Replacements in a minibinder designed against a bacterial RNA-binding S4 domain-containing protein

The target was an RNA-binding S4 domain-containing protein from Bacteria.

Target sequence: MSGGDGQRLDKWLWHARFARTRTAAQRLIATGSVRVNREKVLSSSRLVRPGDVLTLALGRGVRIVHVLAVAERRSSAEQAALLFSEHVPAGASPPAEFRPHGSADRSGARSAATGDPED

Starting binder sequence: SEEEEELEEIIRSIIRYYGPEFRALKERLRKKGLSKREILDGLMDAVDDYYEAEEAAKKKKKQ

Computed backbone of the complex, before any changes:
Amino acid sequence: MSGGDGQRLDKWLWHARFARTRTAAQRLIATGSVRVNREKVLSSSRLVRPGDVLTLALGRGVRIVHVLAVAERRSSAEQAALLFSEHVPAGASPPAEFRPHGSADRSGARSAATGDPED
Amino acid sequence: SEEEEELEEIIRSIIRYYGPEFRALKERLRKKGLSKREILDGLMDAVDDYYEAEEAAKKKKKQ
């Protein structure tokens, strides 16, 4: 317990693969995009430990994660997934007004063309 | 600036994911003249409140 009391927030985000580099993790923290147990944290050296709840405002979404463990190294994506569990809000959804009927039709024409026969 | 562009992208992402109540909140904060960082703060408060409400509902179910 005493020797593994916590890990620096920037390291943890990097090890858990919420950031591609440690510098990216530090930048995420500096913009006020990370909270630990509802507290906005601006210091990359803030310690996090198992049991903490993080709110991460990432460039493509917001994620709420529970810290399950800390790791000594940045490992595979499979190992990184063992460091946290994610809470998915039940009521969160894109606004209906921002989901035009042809969104998958028009914007997905380039990428969704292969999915036709599977549904 | 690049920092402001990053904040704007994050704010837009929250609104897209959480919907019209968050858009309304962002607009209220913008009209009050708050900075982009202050707006992100308010939106993150709302996200945390949303999470707590869901956790409280789960505990109520457990009783």

All structures described here, and all gains, losses and neutral effects, are computational estimates rather than measurements.

Design 1 carried L40M, in helix 3 of the binder, and scored about level with the parent sequence. The leucine had only grazed target T31, G32 and S33, and the methionine lay just as loosely against G32, S33 and A57. One marginal hydrophobic contact was exchanged for another, and L40 was kept.

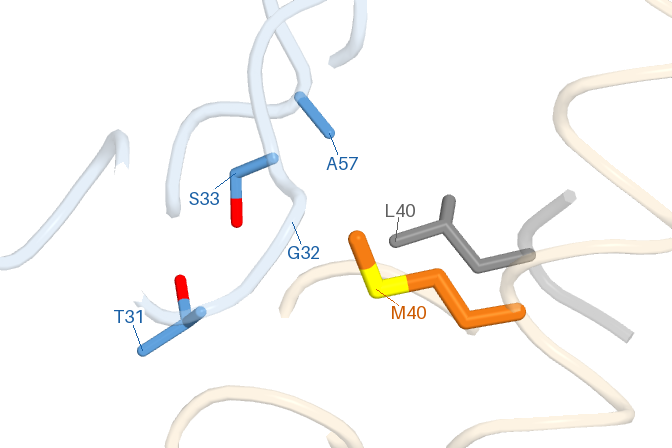
L40M near target T31, G32, S33 and A57, with the old side chain in gray, the new one in orange and target residues in blue. The close-ups each come from a single predicted structure, whose polar contacts are dashed; some don't hold up in repeat predictions, and the text doesn't count them.

Design 2, E4D/E9R/Y50R, scored above the parent sequence and took its place. Binder positions 4 and 9, in helix 1, had no stable contact with the target before or after. In helix 3, Y50 had rested on target P89, whereas R50 formed a hydrogen bond to the backbone of A90, and binder Y17 gained packing against target S93. Arginine is well suited to reaching exposed backbone, but the gain could not be assigned to any single replacement.

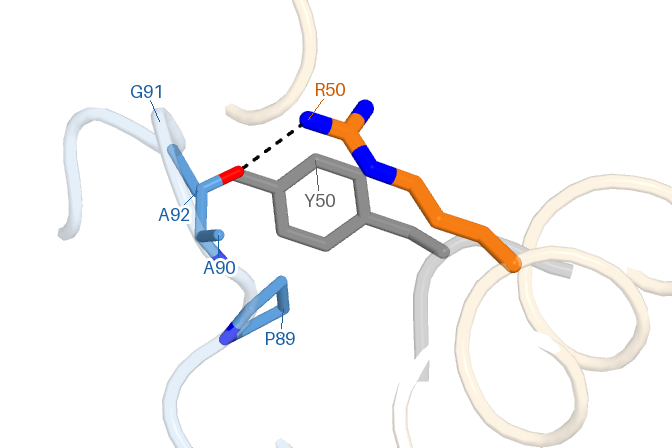
Y50R with target P89, A90, G91 and A92.

In design 3, V47L/D48A/E54Q left the score essentially unchanged. Binder L47 packed more closely on target V62 and I64 than the valine had. However, A48 gave up the aspartate's salt bridge to target R35 and hydrogen bond to T55, and Q54 lost the glutamate's hydrogen bonds to H87 and the A90 backbone. Better packing may have offset the polar losses. None of these replacements was retained.

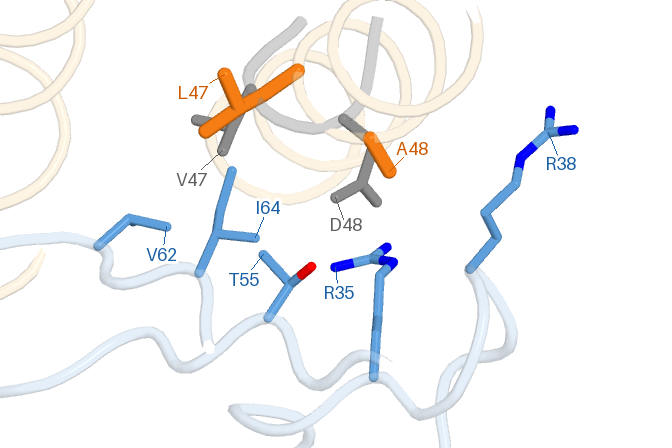
D48A and V47L with target R35, R38, T55, V62 and I64.

With R37M alone, design 4 scored above the parent sequence and was carried forward. The arginine, in binder helix 3, had brushed target A30, T31, G32 and L42, and the methionine made only faint contact with T31 and K40. Farther along the helix, binder E54 gained packing and E55 a hydrogen bond, both with target H87. The local contacts did not account for the improvement.

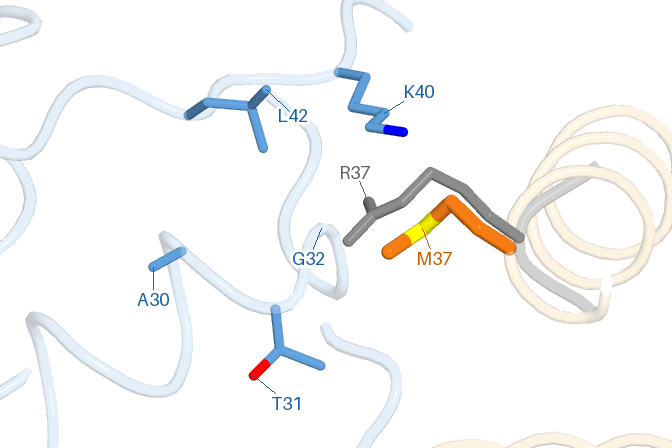
R37M with target A30, T31, G32, K40 and L42.

Design 5 introduced I14T in helix 1 and scored far above the parent sequence, which it replaced. The isoleucine had simply packed on target V62, while the threonine kept that packing and added a hydrogen bond to the V62 backbone. Nearby, binder I10 gained contact with target L58, and binder S13 moved its hydrogen bond from the backbone of L58 to that of G59 while settling against R60. A small branched side chain with a hydroxyl probably suited this site because it could serve both the nonpolar side chain and the polar backbone of V62.

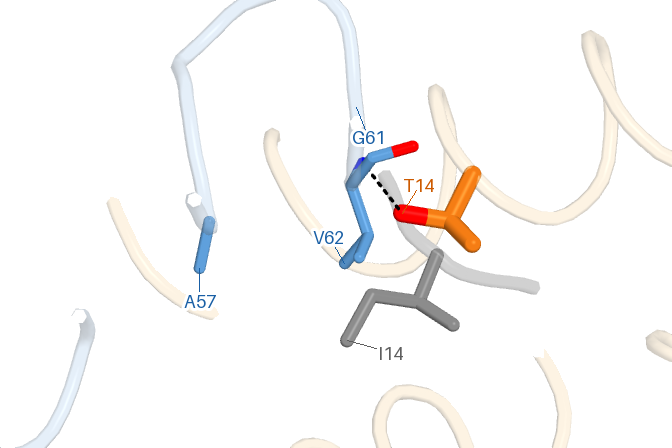
I14T with target A57, G61 and V62.

Design 6, I10W/T14M/V47K, fell far below the parent sequence. No reliable binding arrangement was predicted, so the new contacts could not be described. Tryptophan added bulk where binder I10 had fitted against target A57 and L58, methionine removed the hydroxyl of T14, and lysine brought a charge to the hydrophobic V62 and I64. Any of these could have contributed, and the design was discarded.

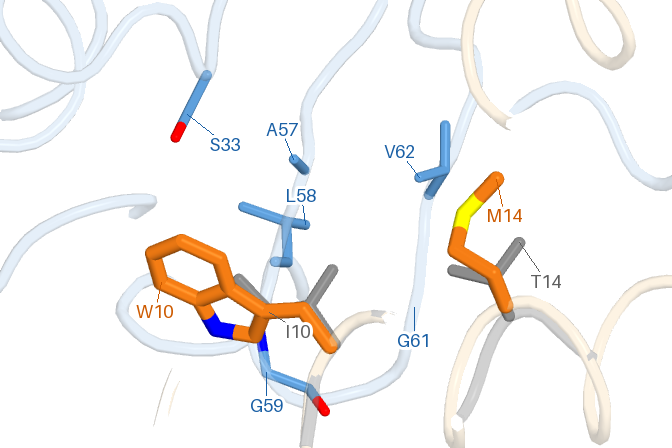
I10W and T14M, laid onto the earlier design's pose, with target S33, A57, L58, G59, G61 and V62.

The R9Y replacement in design 7 made no clear difference to the score. Binder R9 had scarcely reached target G59, and the tyrosine ring packed against it. Covering this peripheral glycine apparently added little, and R9 stayed.

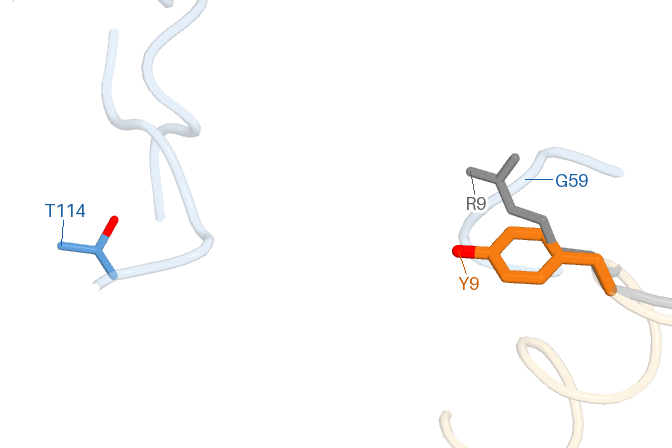
R9Y with target G59 and T114.

Design 8 combined E6L/V47M/Y51F and scored below the parent sequence. Binder position 6 remained barely in contact with target G59, and M47 added P89 to the valine's partners, V62 and I64. F51 preserved the tyrosine's packing on target V53, I64, H66 and H87 but could not form its hydrogen bond to H66. Binder Y17 also left target R63 and P89 and gained a backbone hydrogen bond with S93. The missing hydroxyl was a plausible cause, though it was not tested alone, and the replacements were dropped.

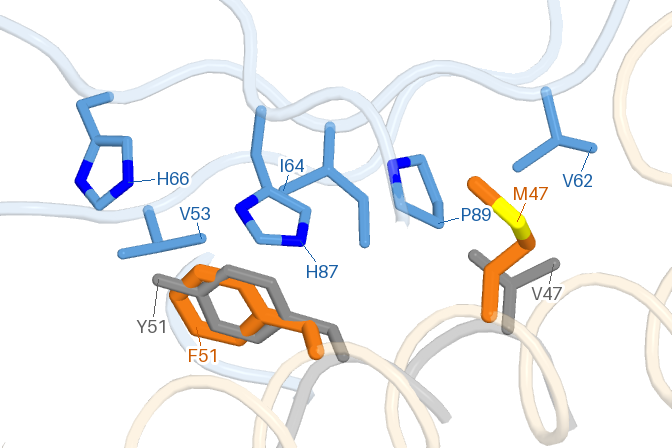
Y51F and V47M with target V53, V62, I64, H66, H87 and P89.

For design 9, V47A gave a score comparable to that of the parent sequence. Alanine hardly reached target V62 and I64, on which the valine had packed, but binder Y18 gained packing on V62 and E54 on H87. The valine's contact thus seemed dispensable, perhaps because other residues compensated. V47 was nonetheless kept.

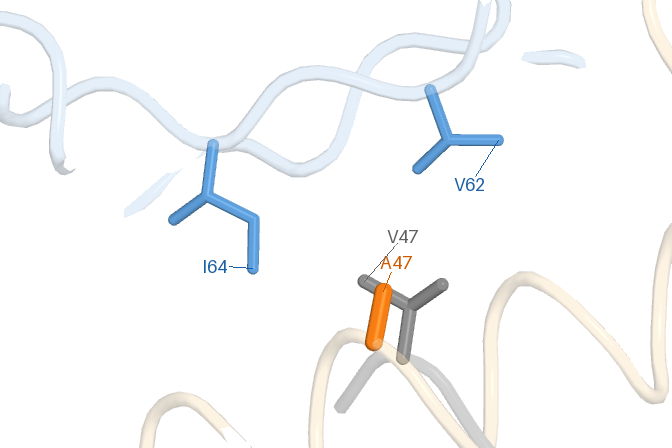
V47A with target V62 and I64.

D49E, in design 10, was likewise neutral and was not adopted. Binder D49 had formed a salt bridge with target R38, which the longer glutamate only skimmed, and D48 lost its backbone hydrogen bond to the same arginine. Binder D48 and E52 also lay against R38, which may have made the bridge from position 49 redundant.

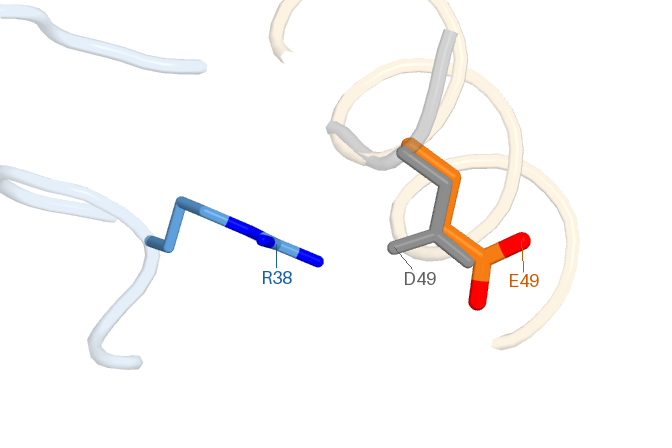
D49E with target R38.

Design 11, S13N/M37R/V47A, scored on a par with the parent sequence, which was retained. Binder N13 reproduced the serine's hydrogen bond to the target G59 backbone and its packing on R60. R37 exchanged the methionine's contact with G32 for a hydrogen bond to the T31 backbone, A47 again drew back from V62 and I64, and binder D41 lost its salt bridge to target R35. Since arginine returned without a net penalty, the earlier benefit of M37 may have depended on the surrounding sequence.

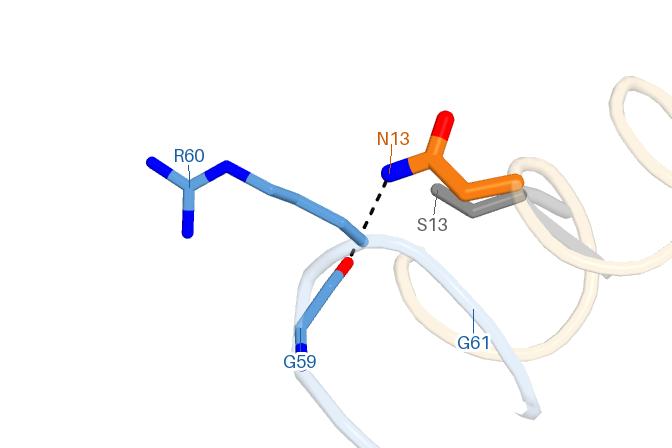
S13N with target G59, R60 and G61.

In design 12, E3W/S13N/E55G neither raised nor lowered the score appreciably, and the parent sequence stood. Binder W3 reached target T31, where the glutamate had made no lasting contact, and G55 gave up a faint contact with H87. N13 once more engaged G59 and R60 as serine had, suggesting that either small hydrogen-bonding residue could serve there.

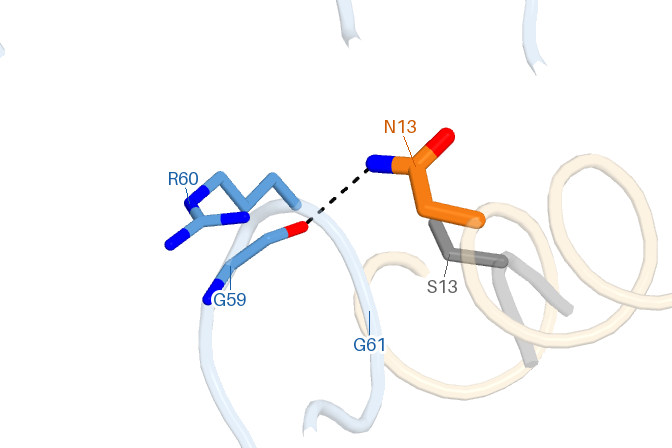
S13N beside target G59, R60 and G61.

Design 13 carried T14Y/M44Y/Y51T and scored far below the parent sequence. The complex could not be modelled with confidence. Large rings replaced binder T14, which had sat against target V62, and M44, whose flexible chain had spread over R35, T55, A57 and V62. Threonine at position 51 removed the ring that had covered V53, I64, H66 and H87. Crowding and lost packing were both possible explanations, and the design was set aside.

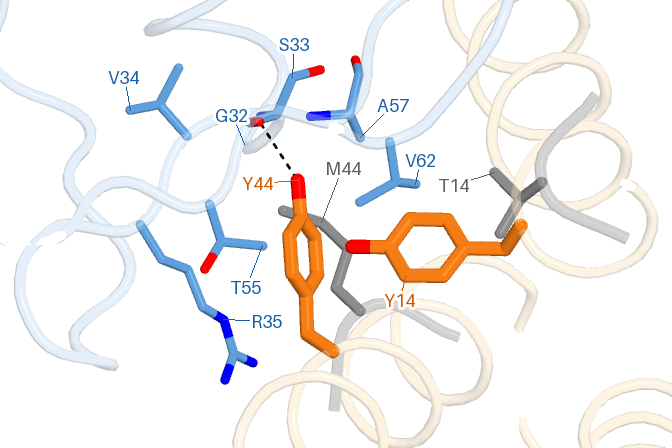
M44Y and T14Y with target G32, S33, V34, R35, T55, A57 and V62.

With R9M/V47L/E55H, design 14 also scored far below the parent sequence and was not kept. Binder M9 grazed target G59 as the arginine had, L47 held V62 but lost I64, and H55 lost the glutamate's slight contact with H87. Binder Y17 shifted from target P89 to P95. These modest changes did not explain so large a drop, particularly as V47L had been part of the neutral design 3.

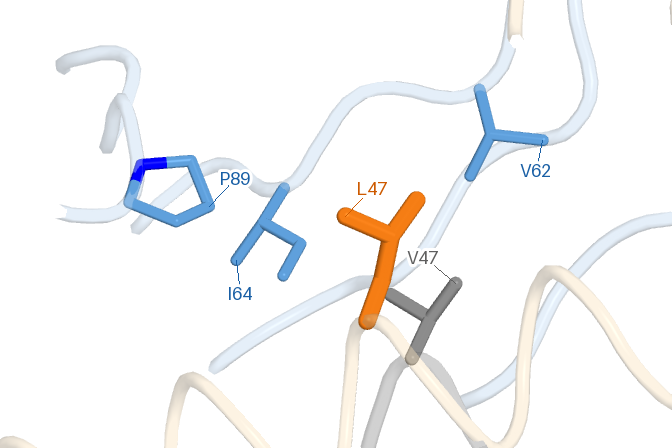
V47L with target V62, I64 and P89.

Design 15, E52D, roughly matched the score of the parent sequence. The shorter aspartate kept the salt bridge to target R38 but lost the glutamate's packing against it. Side-chain length seemed to matter little while the charge pairing survived, and binder E52 was left in place.

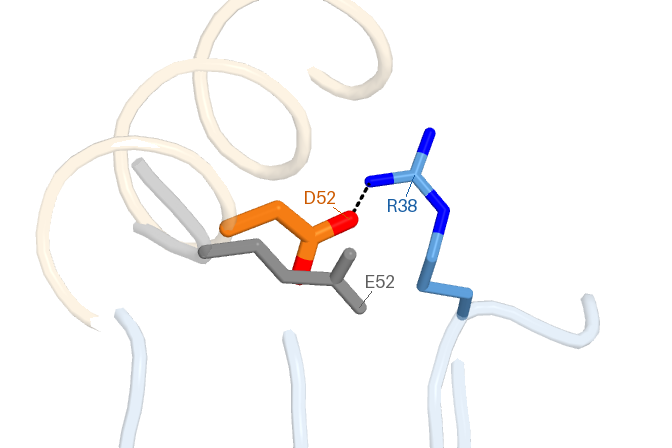
E52D with target R38.

The I10V/Y18K/D41S replacements put design 16 far below the parent sequence. Binder V10 still packed on target A57 and L58 and also touched G61. K18, however, lost the tyrosine's hydrogen bond to the V62 backbone and most of its contact with P89. S41 formed hydrogen bonds to target R35 but lacked the aspartate's salt bridges to R35 and K40. The losses at positions 18 and 41 were the likelier causes, although neither was isolated, and the design was rejected.

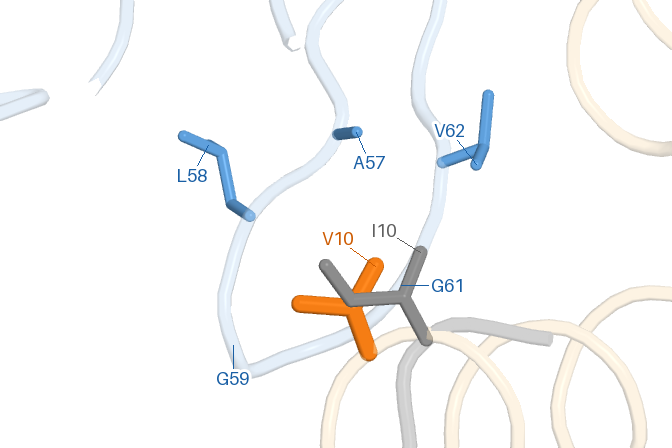
I10V with target A57, L58, G59, G61 and V62.

Design 17, T14E/Y17E/Y51R, scored far below the parent sequence and was discarded. The prediction gave no dependable placement of the binder. Charged side chains had replaced binder T14 against target V62, Y17 against R63, P89 and A92, and Y51 against V53, I64, H66 and H87. Burying charges on these largely nonpolar surfaces was probably costly, but the individual effects could not be separated.

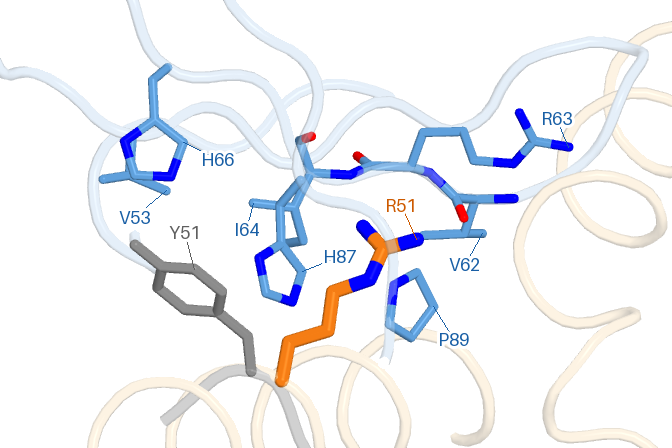
Y51R, laid onto the earlier design's pose, with target V53, V62, R63, I64, H66, H87 and P89.

In design 18, M37T scored about the same as the parent sequence and was not taken up. Binder M37 had packed on target G32, whereas the threonine made no persistent contact. The methionine's own packing therefore appeared to contribute little.

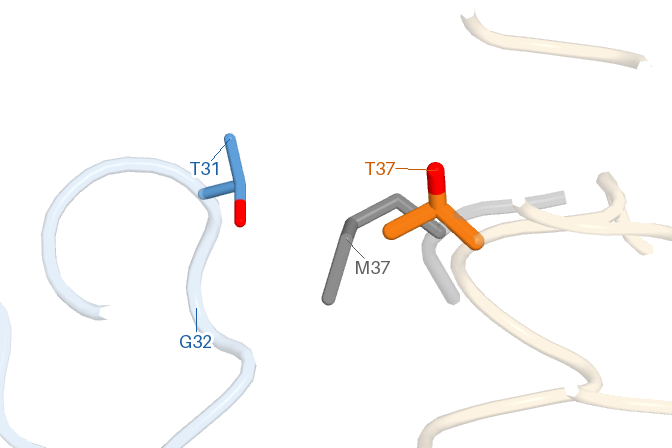
M37T with target T31 and G32.

The best sequence overall was that of design 5, which carried E4D/E9R/I14T/R37M/Y50R. It scored far above the starting binder, and its interface was predicted with confidence.

Final binder sequence: SEEDEELERIIRSTIRYYGPEFRALKERLRKKGLSKMEILDGLMDAVDDRYEAEEAAKKKKKQ

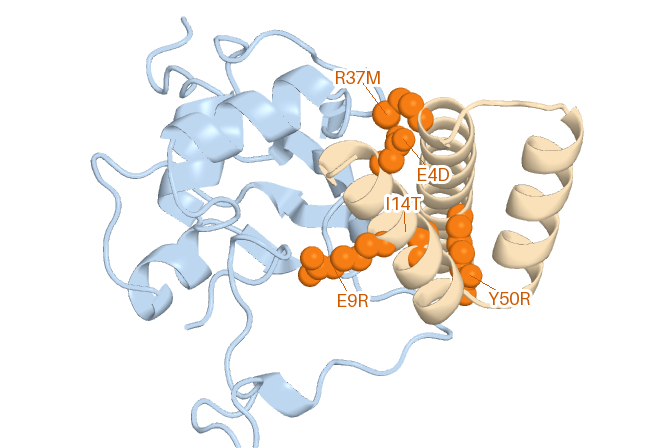
The final complex, with the target in pale blue, the binder in pale orange and the side chains that differ from the start as orange spheres.

The predictions favored a binder that covered the target's hydrophobic strand surface while hydrogen bonding to the backbone beside it. The clearest preference was for threonine at binder position 14, against target V62. Around it, the favored arrangement had an aliphatic residue at position 10 on A57 and L58, serine or asparagine at 13 beside G59, and tyrosines at 17 and 18 near P89, with Y18 also bonded to the V62 backbone. In helix 3, it had a flexible hydrophobic residue at 44 over T55 and A57, and tyrosine at 51 packing on V53 and I64 and bonding to H66. Acidic residues at binder positions 41, 45, 48, 49 and 52 faced target R35, R38 and K40, although some of these salt bridges could be lost without a net cost, and binder E54 engaged H87 and A90.

Binder positions 9, 37, 40 and 47 each accepted a single replacement without a clear change in score, and extra peripheral packing brought no evident gain. The predictions disfavored combinations that put bulky or charged residues at positions 10, 14 or 44, or that removed the tyrosines at 17, 18 or 51. Because those losses all came from several replacements made together, they were weaker evidence about individual positions than the gain from I14T.